User: What surface does this antibody Fv cover on its target, a DUF5007 domain-containing protein from Porphyromonadaceae?

Target: MKQFIIIIGICVVGLYGCHDMKIGYLKTDKAEYSPASMEVRRELNPYREPDRTILKTGADWASAEIGGVLGTNPIMYSLEGVRATDGGDAELFKEQVRVIGGGRVYFPSKDIKAPNGTYVLTIRVSNDSYTAVLKDVFTVVIKEK

Starting Fv: VH: EVQLVESGGGLVQPGGSLRLSCAASEFTISDYPMSWVRQAPGKGLEWVSVIYGGDHTYYADSVKGRFTISRDSSKNTLYLQMNSLRAEDTAVYYCARLNDEFVLEYWGQGTLVTVSS VL: DIQMTQPPSPLFASVGDRVTITCRASQSISNFLAWYQQKPGKAPKLLIYKASTLQSGVPSRFSGSGSETEFTLTISSLQPDDFATYYCQQYREMPPTFGQGTKVEIK

Predicted structure:
């Protein structure tokens, strides 16, 4: 009885400690895209990059991977939100944009439904124990040409 | 050897429709940009349309809204759907394959379209 | 649209002549210029692209030069097979446009 109660008491205190313990780390204070924006153009120019590559392969528009994210793997990237300006429509944009891999932002090169405008992205970065929200970290400009 | 064979030309009345075909051999049609170029009898060359990778398409202003370029990879064939035909569309229509520099590298022998009442 | 201008046809020449055909663009096209040969009843054939790059299988007597707005196709020693119409074409921007052609005829 005493031995069992002591063991139960230690486990209860230990279980609360284990319940609240976060494992690993996530540091995003230096997180940035380079370049921090990309254009998405409806009319492609065969003699301008990356348009030429898109026209050769049918690829999407793509950003670089986000830099300056340090932490315990796996690190997951997702879209937290979009702010639209200059005639943009954030809901139509969200239907077509993808954030995958090392935080690469992809947007279709054809059948663009989102209107011309400026779209400012907030990116969610997470691992097993931590989450960071990178407000207004990347910009996509949709334009005719 | 790369070969392109156009077909589907003929005599049609103004306002009519035709579909041109271009059968490709010795290459996969979806791997290269493809174009249509026309030549009115006794006249020079006029670019009509192009289809790039990912089915990105572009048209000359003179045919925009009336003509549609497409391809079918299962038949290895390029198409030009021509609607609302006009007398000024009378020409030999060539299909051509673009090279890596997007230049018209290989040409078919052409098919004649005559638009006359 | 970029207009391409070739001198009036025809250009008369004899076998063995050095023949030059000129082409002018209405604005700079850098070196995005192609030359095509067309014989009566035949499809055009690519001769030169990037202003001076010879297409595979084209005889070395053909050469191209120029940049920006002024371009020249040269046939160093005209052969009987070279009597044809020659077109220049810009592909710097959409729509690609052709010159009206220069017909090389026997003198």
């Amino acid at each position: 009885m005493k031995q069992f109660i002591i063991i139960i008491g230690i486990c209860v205190v230990g279980l609360y400690g284990c319940h609240d313990m976060k494992i690993g780390y996530l540091k995003t204070d230096k997180a940035e895209y380079s370049p921090a924006s990309m254009e998405v153009r409806r009319e492609l120019n065969p003699y301008r990059e990356p348009d030429r590559t898109i026209l050769k392969t049918g690829a999407d528009w793509a950003s670089a991977e986000i830099g300056g994210v340090l932490g315990t793997n796996p690190i997951m990237y997702s879209l937290e939100g979009v702010r639209a300006t200059d005639g943009g429509d954030a809901e139509l944009f969200k239907e077509q944009v993808r954030v995958i891999g090392g935080g690469r932002v992809y947007f279709p090169s054809k059948d663009i439904k989102a209107p011309n405008g400026t779209y400012v992205l907030t990116i969610r970065v997470s691992n097993d124990s931590y989450t960071a929200v990178l407000k207004d970290v990347f910009t996509v400009v949709i334009k005719e040409k | 050897e790369v070969q392109l064979v156009e077909s589907g030309g003929g005599l049609v009345q103004p306002g009519g429709s035709l579909r041109l075909s271009c059968a490709a051999s010795e290459f996969t049609i979806s791997d290269y940009p493809m174009s249509w170029v026309r030549q009115a009898p006794g006249k020079g060359l006029e670019w009509v349309s192009v289809i790039y990778g990912g089915d990105h398409t572009y048209y000359a202003d003179s045919v925009k809204g009336r003509f549609t370029i497409s391809r079918d990879s299962s038949k290895n064939t390029l198409y030009l759907q021509m609607n609302s035909l006009r007398a000024e569309d009378t020409a030999v229509y060539y299909c051509a394959r673009l090279n890596d520099e997007f230049v018209l590298e290989y040409w078919g022998q052409g098919t004649l379209v005559t638009v006359s009442s | 649209d970029i207009q391409m201008t070739q001198p009036p046809s025809p250009l008369f020449a004899s076998v063995g002549d050095r023949v030059t055909i000129t082409c002018r663009a209405s604005q700079s096209i850098s070196n995005f210029l192609a030359w095509y040969q067309q014989k009566p009843g035949k499809a055009p054939k690519l001769l030169i692209y990037k202003a001076s790059t010879l297409q595979s299988g084209v005889p070395s007597r053909f050469s191209g030069s120029g940049s920006e707005t002024e371009f020249t196709l040269t046939i160093s020693s005209l052969q009987p097979d070279d009597f044809a119409t020659y077109y220049c074409q810009q592909y710097r921007e959409m729509p690609p446009t052709f010159g009206q052609g220069t017909k090389v005829e026997i003198k």

Model: Numbering each chain sequentially, it covers a target loop including L44, P46 and Y47, a helical stretch including R52, L55 and K56, and nearby S109 and K110. Binder residues carry a VH or VL prefix. All structures and binding effects here are computed, with no experimental test.

User: VH Y52 packs against target L55, and the VH D100 backbone hydrogen-bonds to target R52. Is predicted binding worse or better with VH Y52L plus VH D100Q?

Model: Far worse than the start, our reference. No reliable pose emerges, so the new contacts are unknown and neither mutation can be singled out.

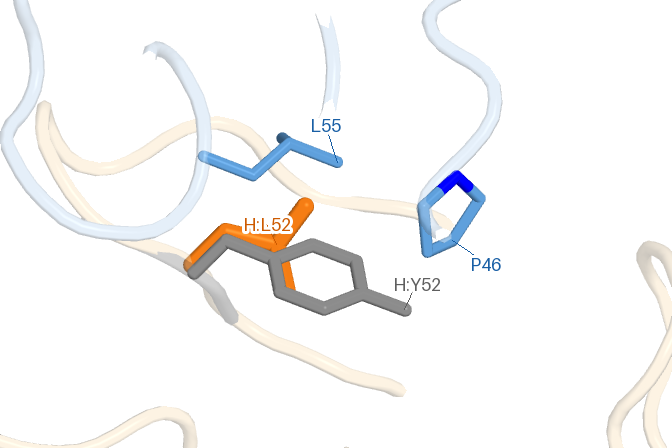
VH Y52L overlaid on the reference pose near target P46 and L55, with the old side chain gray, the new one orange and target residues blue. These views use one predicted model apiece and draw its polar contacts as dashes; the text goes by what most predictions agree on, which may be fewer bonds.

User: VH D55 only grazes target K110. Assess whether VH D55N with VH Y52W damages predicted binding.

Model: It does, severely, and again the pose is uncertain. Both variants replace VH Y52, suggesting that tyrosine fits best beside target L55, though neither isolates it.

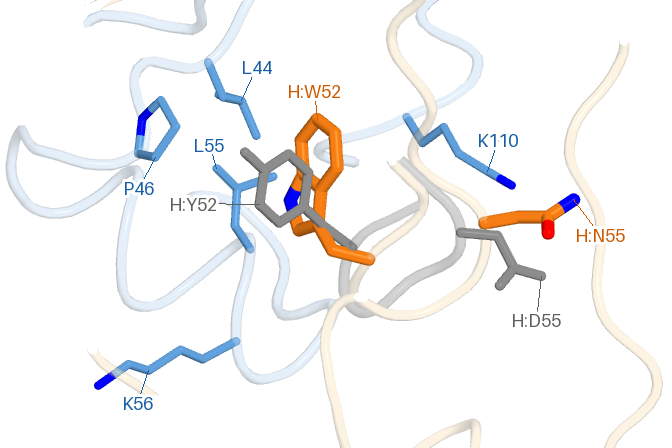
VH Y52W and D55N overlaid on the reference pose near target L55, K56 and K110.

User: The VH G54 backbone hydrogen-bonds to target K110. True or false: VH G54N is predicted to bind less tightly than the reference.

Model: True. Asparagine rests against target G58, and the bond is gone. This turn may need glycine's backbone freedom.

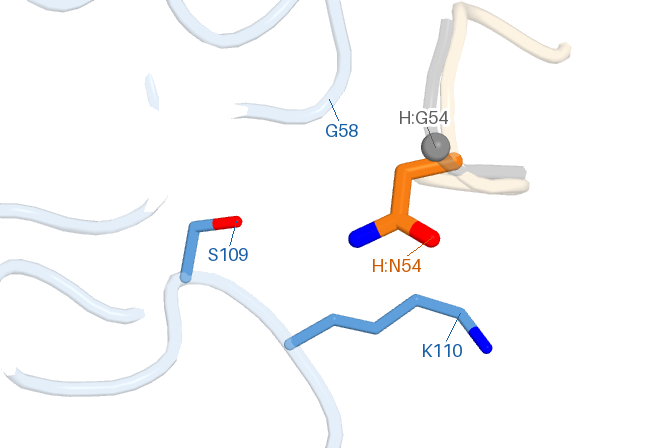
VH G54N near target G58, S109 and K110.

User: VL Y91 packs against target Y47 and bonds to it through the backbone. Is predicted binding worse or better with VL Y91P?

Model: Better, making this the reference. Proline still meets Y47, which gains a hydrogen bond from the VH E101 backbone and packing from VL R92, while VH F102 leaves target L55. Proline's rigidity may hold CDR-L3 in a helpful shape.

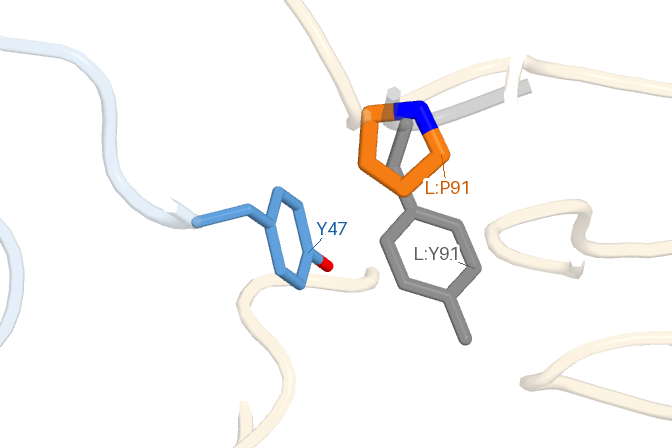
VL Y91P beside target Y47.

User: VH F102 lies against target P46 and K56. Assess whether VH F102D damages modeled binding.

Model: It does; binding suffers. Aspartate keeps only P46, and VH E101 loses its salt bridge with target R52. A charged group probably suits this largely nonpolar spot poorly.

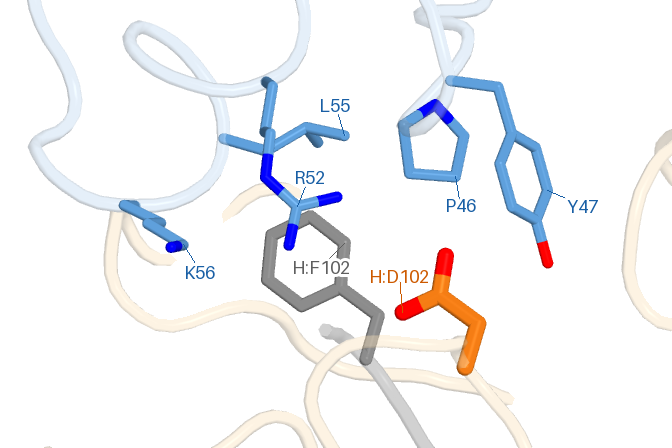
VH F102D among target P46, Y47, R52 and K56.

User: VL P91 contacts target Y47, and VL E93 brushes target N45. True or false: VL P91Y plus VL E93D is predicted to weaken binding.

Model: True, by a wide margin. The pose changes: tyrosine packs against Y47 and bonds through its backbone to target R52, while aspartate skims both. Undoing the proline probably costs something, but the aspartate's share is unknown.

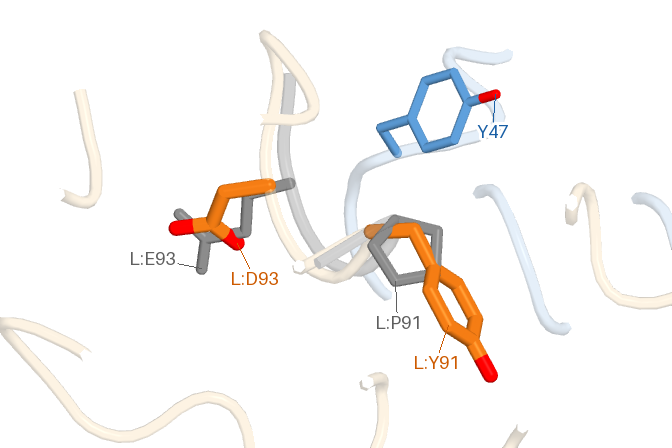
VL P91Y and E93D near target Y47, with the old binder overlaid on the new pose.

User: VH Y58 touches target E43 and hydrogen-bonds to the target L44 backbone. Is predicted binding worse or better with VH Y58L plus VH F102W, at the position against target P46 and K56?

Model: Worse. In an altered pose, leucine meets target P46 and Y47, and tryptophan meets P46 and R52. The missing hydroxyl or the larger ring could be responsible.

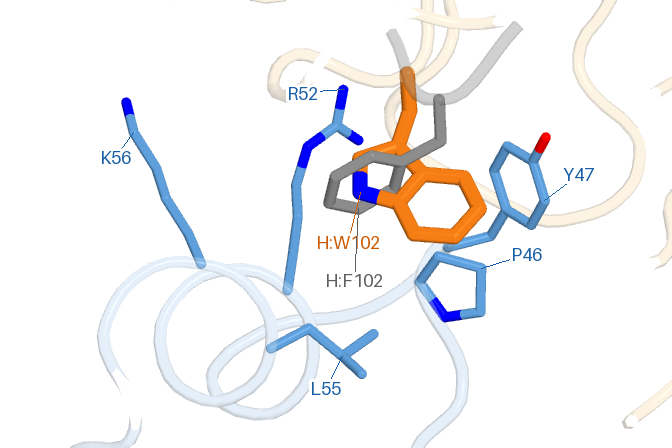
VH F102W among target P46, Y47 and R52.

User: Assess whether VL P91V, replacing the proline against target Y47, damages predicted binding.

Model: It does, badly. Valine still touches Y47, but VL R92 no longer does, and VH G54 loses its bond to target K110. New packing by VH Y52 and F102 fails to compensate. Being small and nonpolar seems insufficient without proline's backbone constraint.

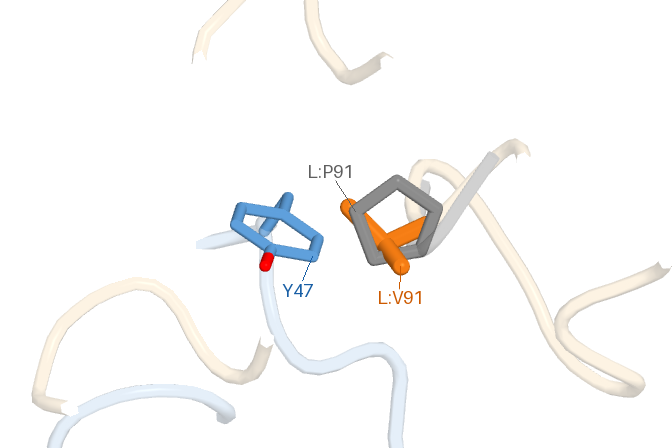
VL P91V beside target Y47.

User: VL F32 also rests on target Y47. True or false: VL F32Y is predicted to bind less tightly.

Model: False; binding is roughly equal, and the reference stands. Tyrosine keeps the contact, its hydroxyl apparently adding little.

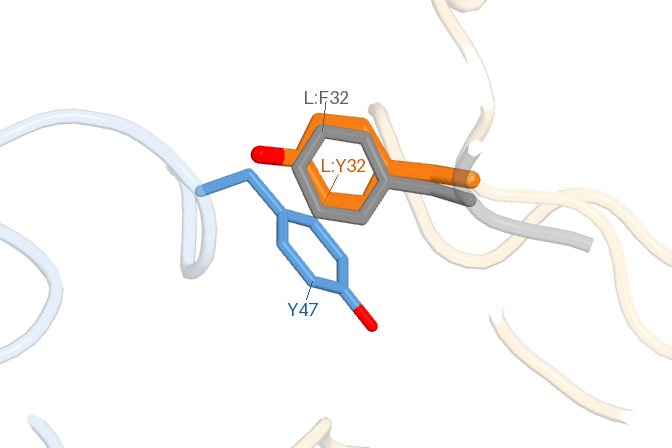
VL F32Y beside target Y47.

User: VH G53 forms a backbone-to-backbone hydrogen bond with target L55, and VH D55 grazes target K110. Is predicted binding worse or better with VH G53W plus VH D55G?

Model: Better, and both enter the reference. Tryptophan covers target L55 and K56, glycine still grazes K110, and VH G54 takes over the L55 bond. VH Y52 reaches target P46 and VH H56 reaches target G58, although VH D100 and E101 lose their bonds to target R52 and VH F102 leaves K56. The ring may bury more surface while glycine eases the turn, but their contributions cannot be separated.

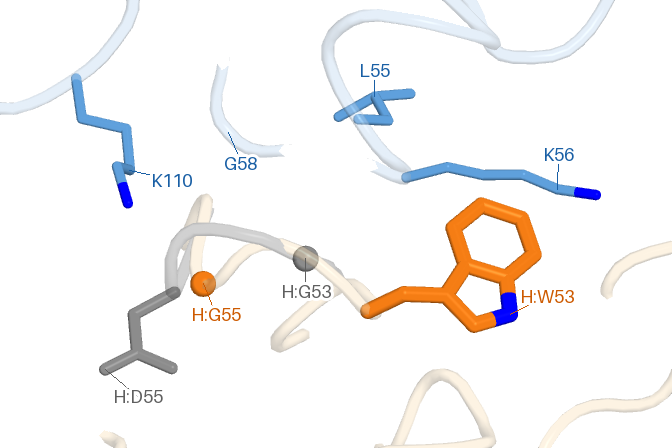
VH G53W and D55G near target L55, K56 and K110.

User: VL P91 now has only marginal contact with target Y47. Assess whether VL P91A damages modeled binding.

Model: It does, greatly. Alanine's backbone bonds to Y47, but VL R92 loses Y47 and VH Y52 loses target P46. Again, proline appears to matter for loop shape more than for direct contact.

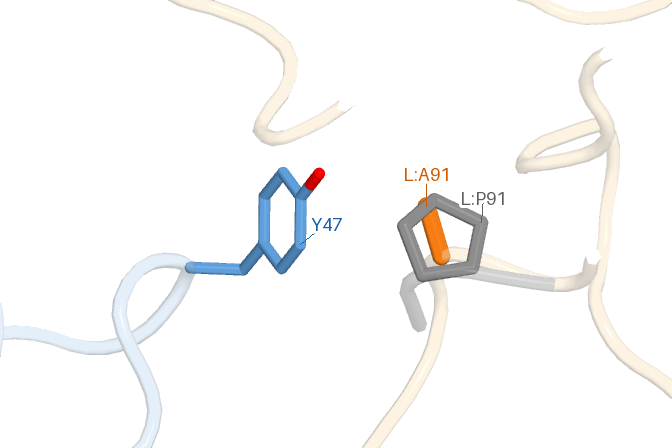
VL P91A beside target Y47.

User: VH F102 now sits against target P46 and Y47. True or false: VH F102M is predicted to bind less tightly.

Model: False; it binds more tightly in the model and becomes the reference. Methionine keeps both contacts, and VH D100 gains a backbone hydrogen bond and a salt bridge to target R52, though VL R92 leaves Y47. A flexible nonpolar chain may fit here while giving R52 room.

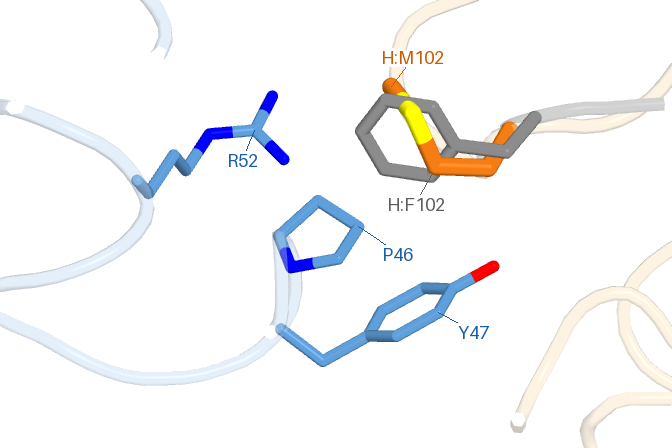
VH F102M among target P46, Y47 and R52.

User: VH G55 skims target K110, while VH Y58 touches target R42 and E43 and bonds to the backbones of R42 and L44. Is predicted binding worse or better with VH G55D plus VH Y58F?

Model: Much worse. Aspartate finds no stable contact, phenylalanine only packs against L44, and the VH D100 salt bridge disappears. Losing the hydroxyl is a plausible cause, but losing glycine may contribute.

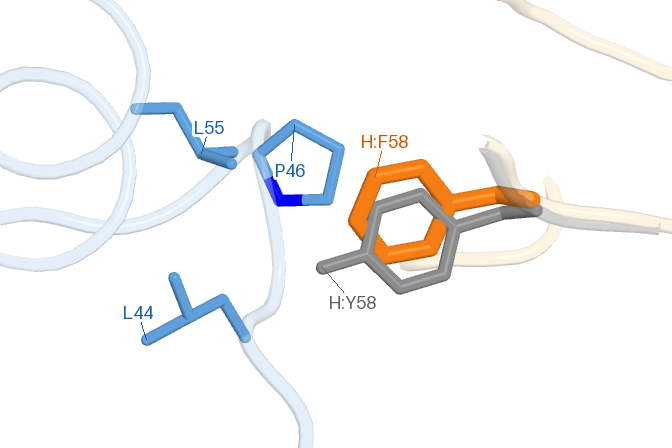
VH Y58F near target L44, P46 and L55, with the old binder overlaid on the new pose.

User: VH H56 nestles among target L44, I54, L55, G58, S109 and K110, hydrogen-bonding to S109. VH M102 contacts target P46 and Y47. Assess whether VH H56L plus VH M102F damages predicted binding.

Model: It does, heavily. Leucine retains only L55 and K110. Phenylalanine adds target R52, but the VH D100 salt bridge and the VH G54 bond to K110 vanish. Phenylalanine is already the less favored choice, and leucine probably adds harm because it lacks histidine's polar ring.

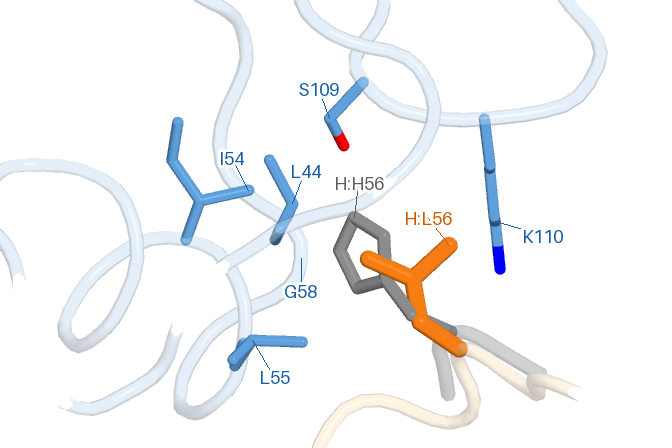
VH H56L among target L44, L55, S109 and K110.

User: True or false: VL F32L, replacing the ring against target Y47, is predicted to bind less tightly.

Model: False; binding is about equal, so the reference stays. Leucine keeps the contact, though VL P91 loses a backbone bond to Y47. An aromatic ring seems optional here.

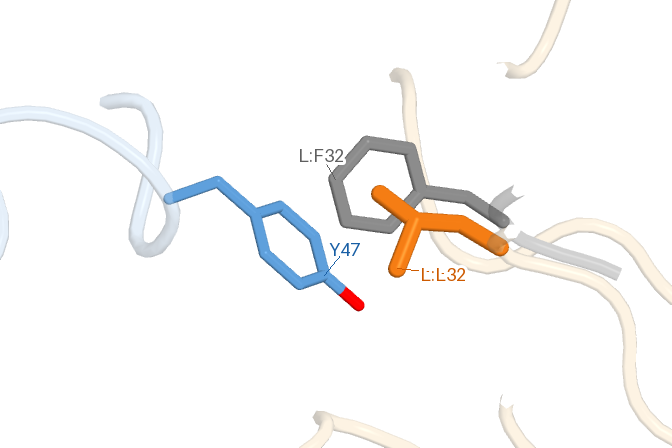
VL F32L beside target Y47.

User: Which design is best overall, and what does this target want?

Model: The best carries VH G53W, D55G and F102M with VL Y91P. Its modeled interface is confident, and its predicted binding is far better than the start's.

Final Fv: VH: EVQLVESGGGLVQPGGSLRLSCAASEFTISDYPMSWVRQAPGKGLEWVSVIYWGGHTYYADSVKGRFTISRDSSKNTLYLQMNSLRAEDTAVYYCARLNDEMVLEYWGQGTLVTVSS VL: DIQMTQPPSPLFASVGDRVTITCRASQSISNFLAWYQQKPGKAPKLLIYKASTLQSGVPSRFSGSGSETEFTLTISSLQPDDFATYYCQQPREMPPTFGQGTKVEIK

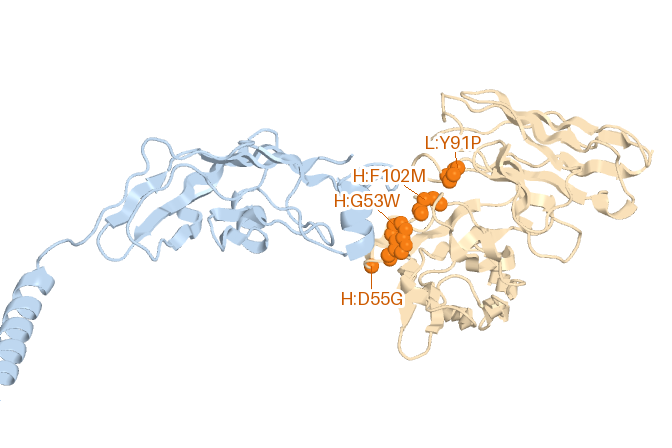
The final complex, with the target pale blue, the binder pale orange and side chains that differ from the start as orange spheres.

The predictions favor nonpolar packing around target P46 and Y47: flexible methionine at VH 102, rigid proline at VL 91, and phenylalanine, tyrosine or leucine at VL 32. Along the target helix, they favor tryptophan at VH 53 over L55 and K56, paired with glycine at VH 55, and glycine at VH 54 for backbone bonding. VH D100 offers a charge partner for target R52.

They also favor keeping VH Y52 against target L55, VH H56 bonded to S109, and the VH Y58 hydroxyl on the loop backbone, though that evidence comes only from paired mutations. They disfavor aspartate at VH 102, asparagine at VH 54, and every tested replacement for the proline at VL 91.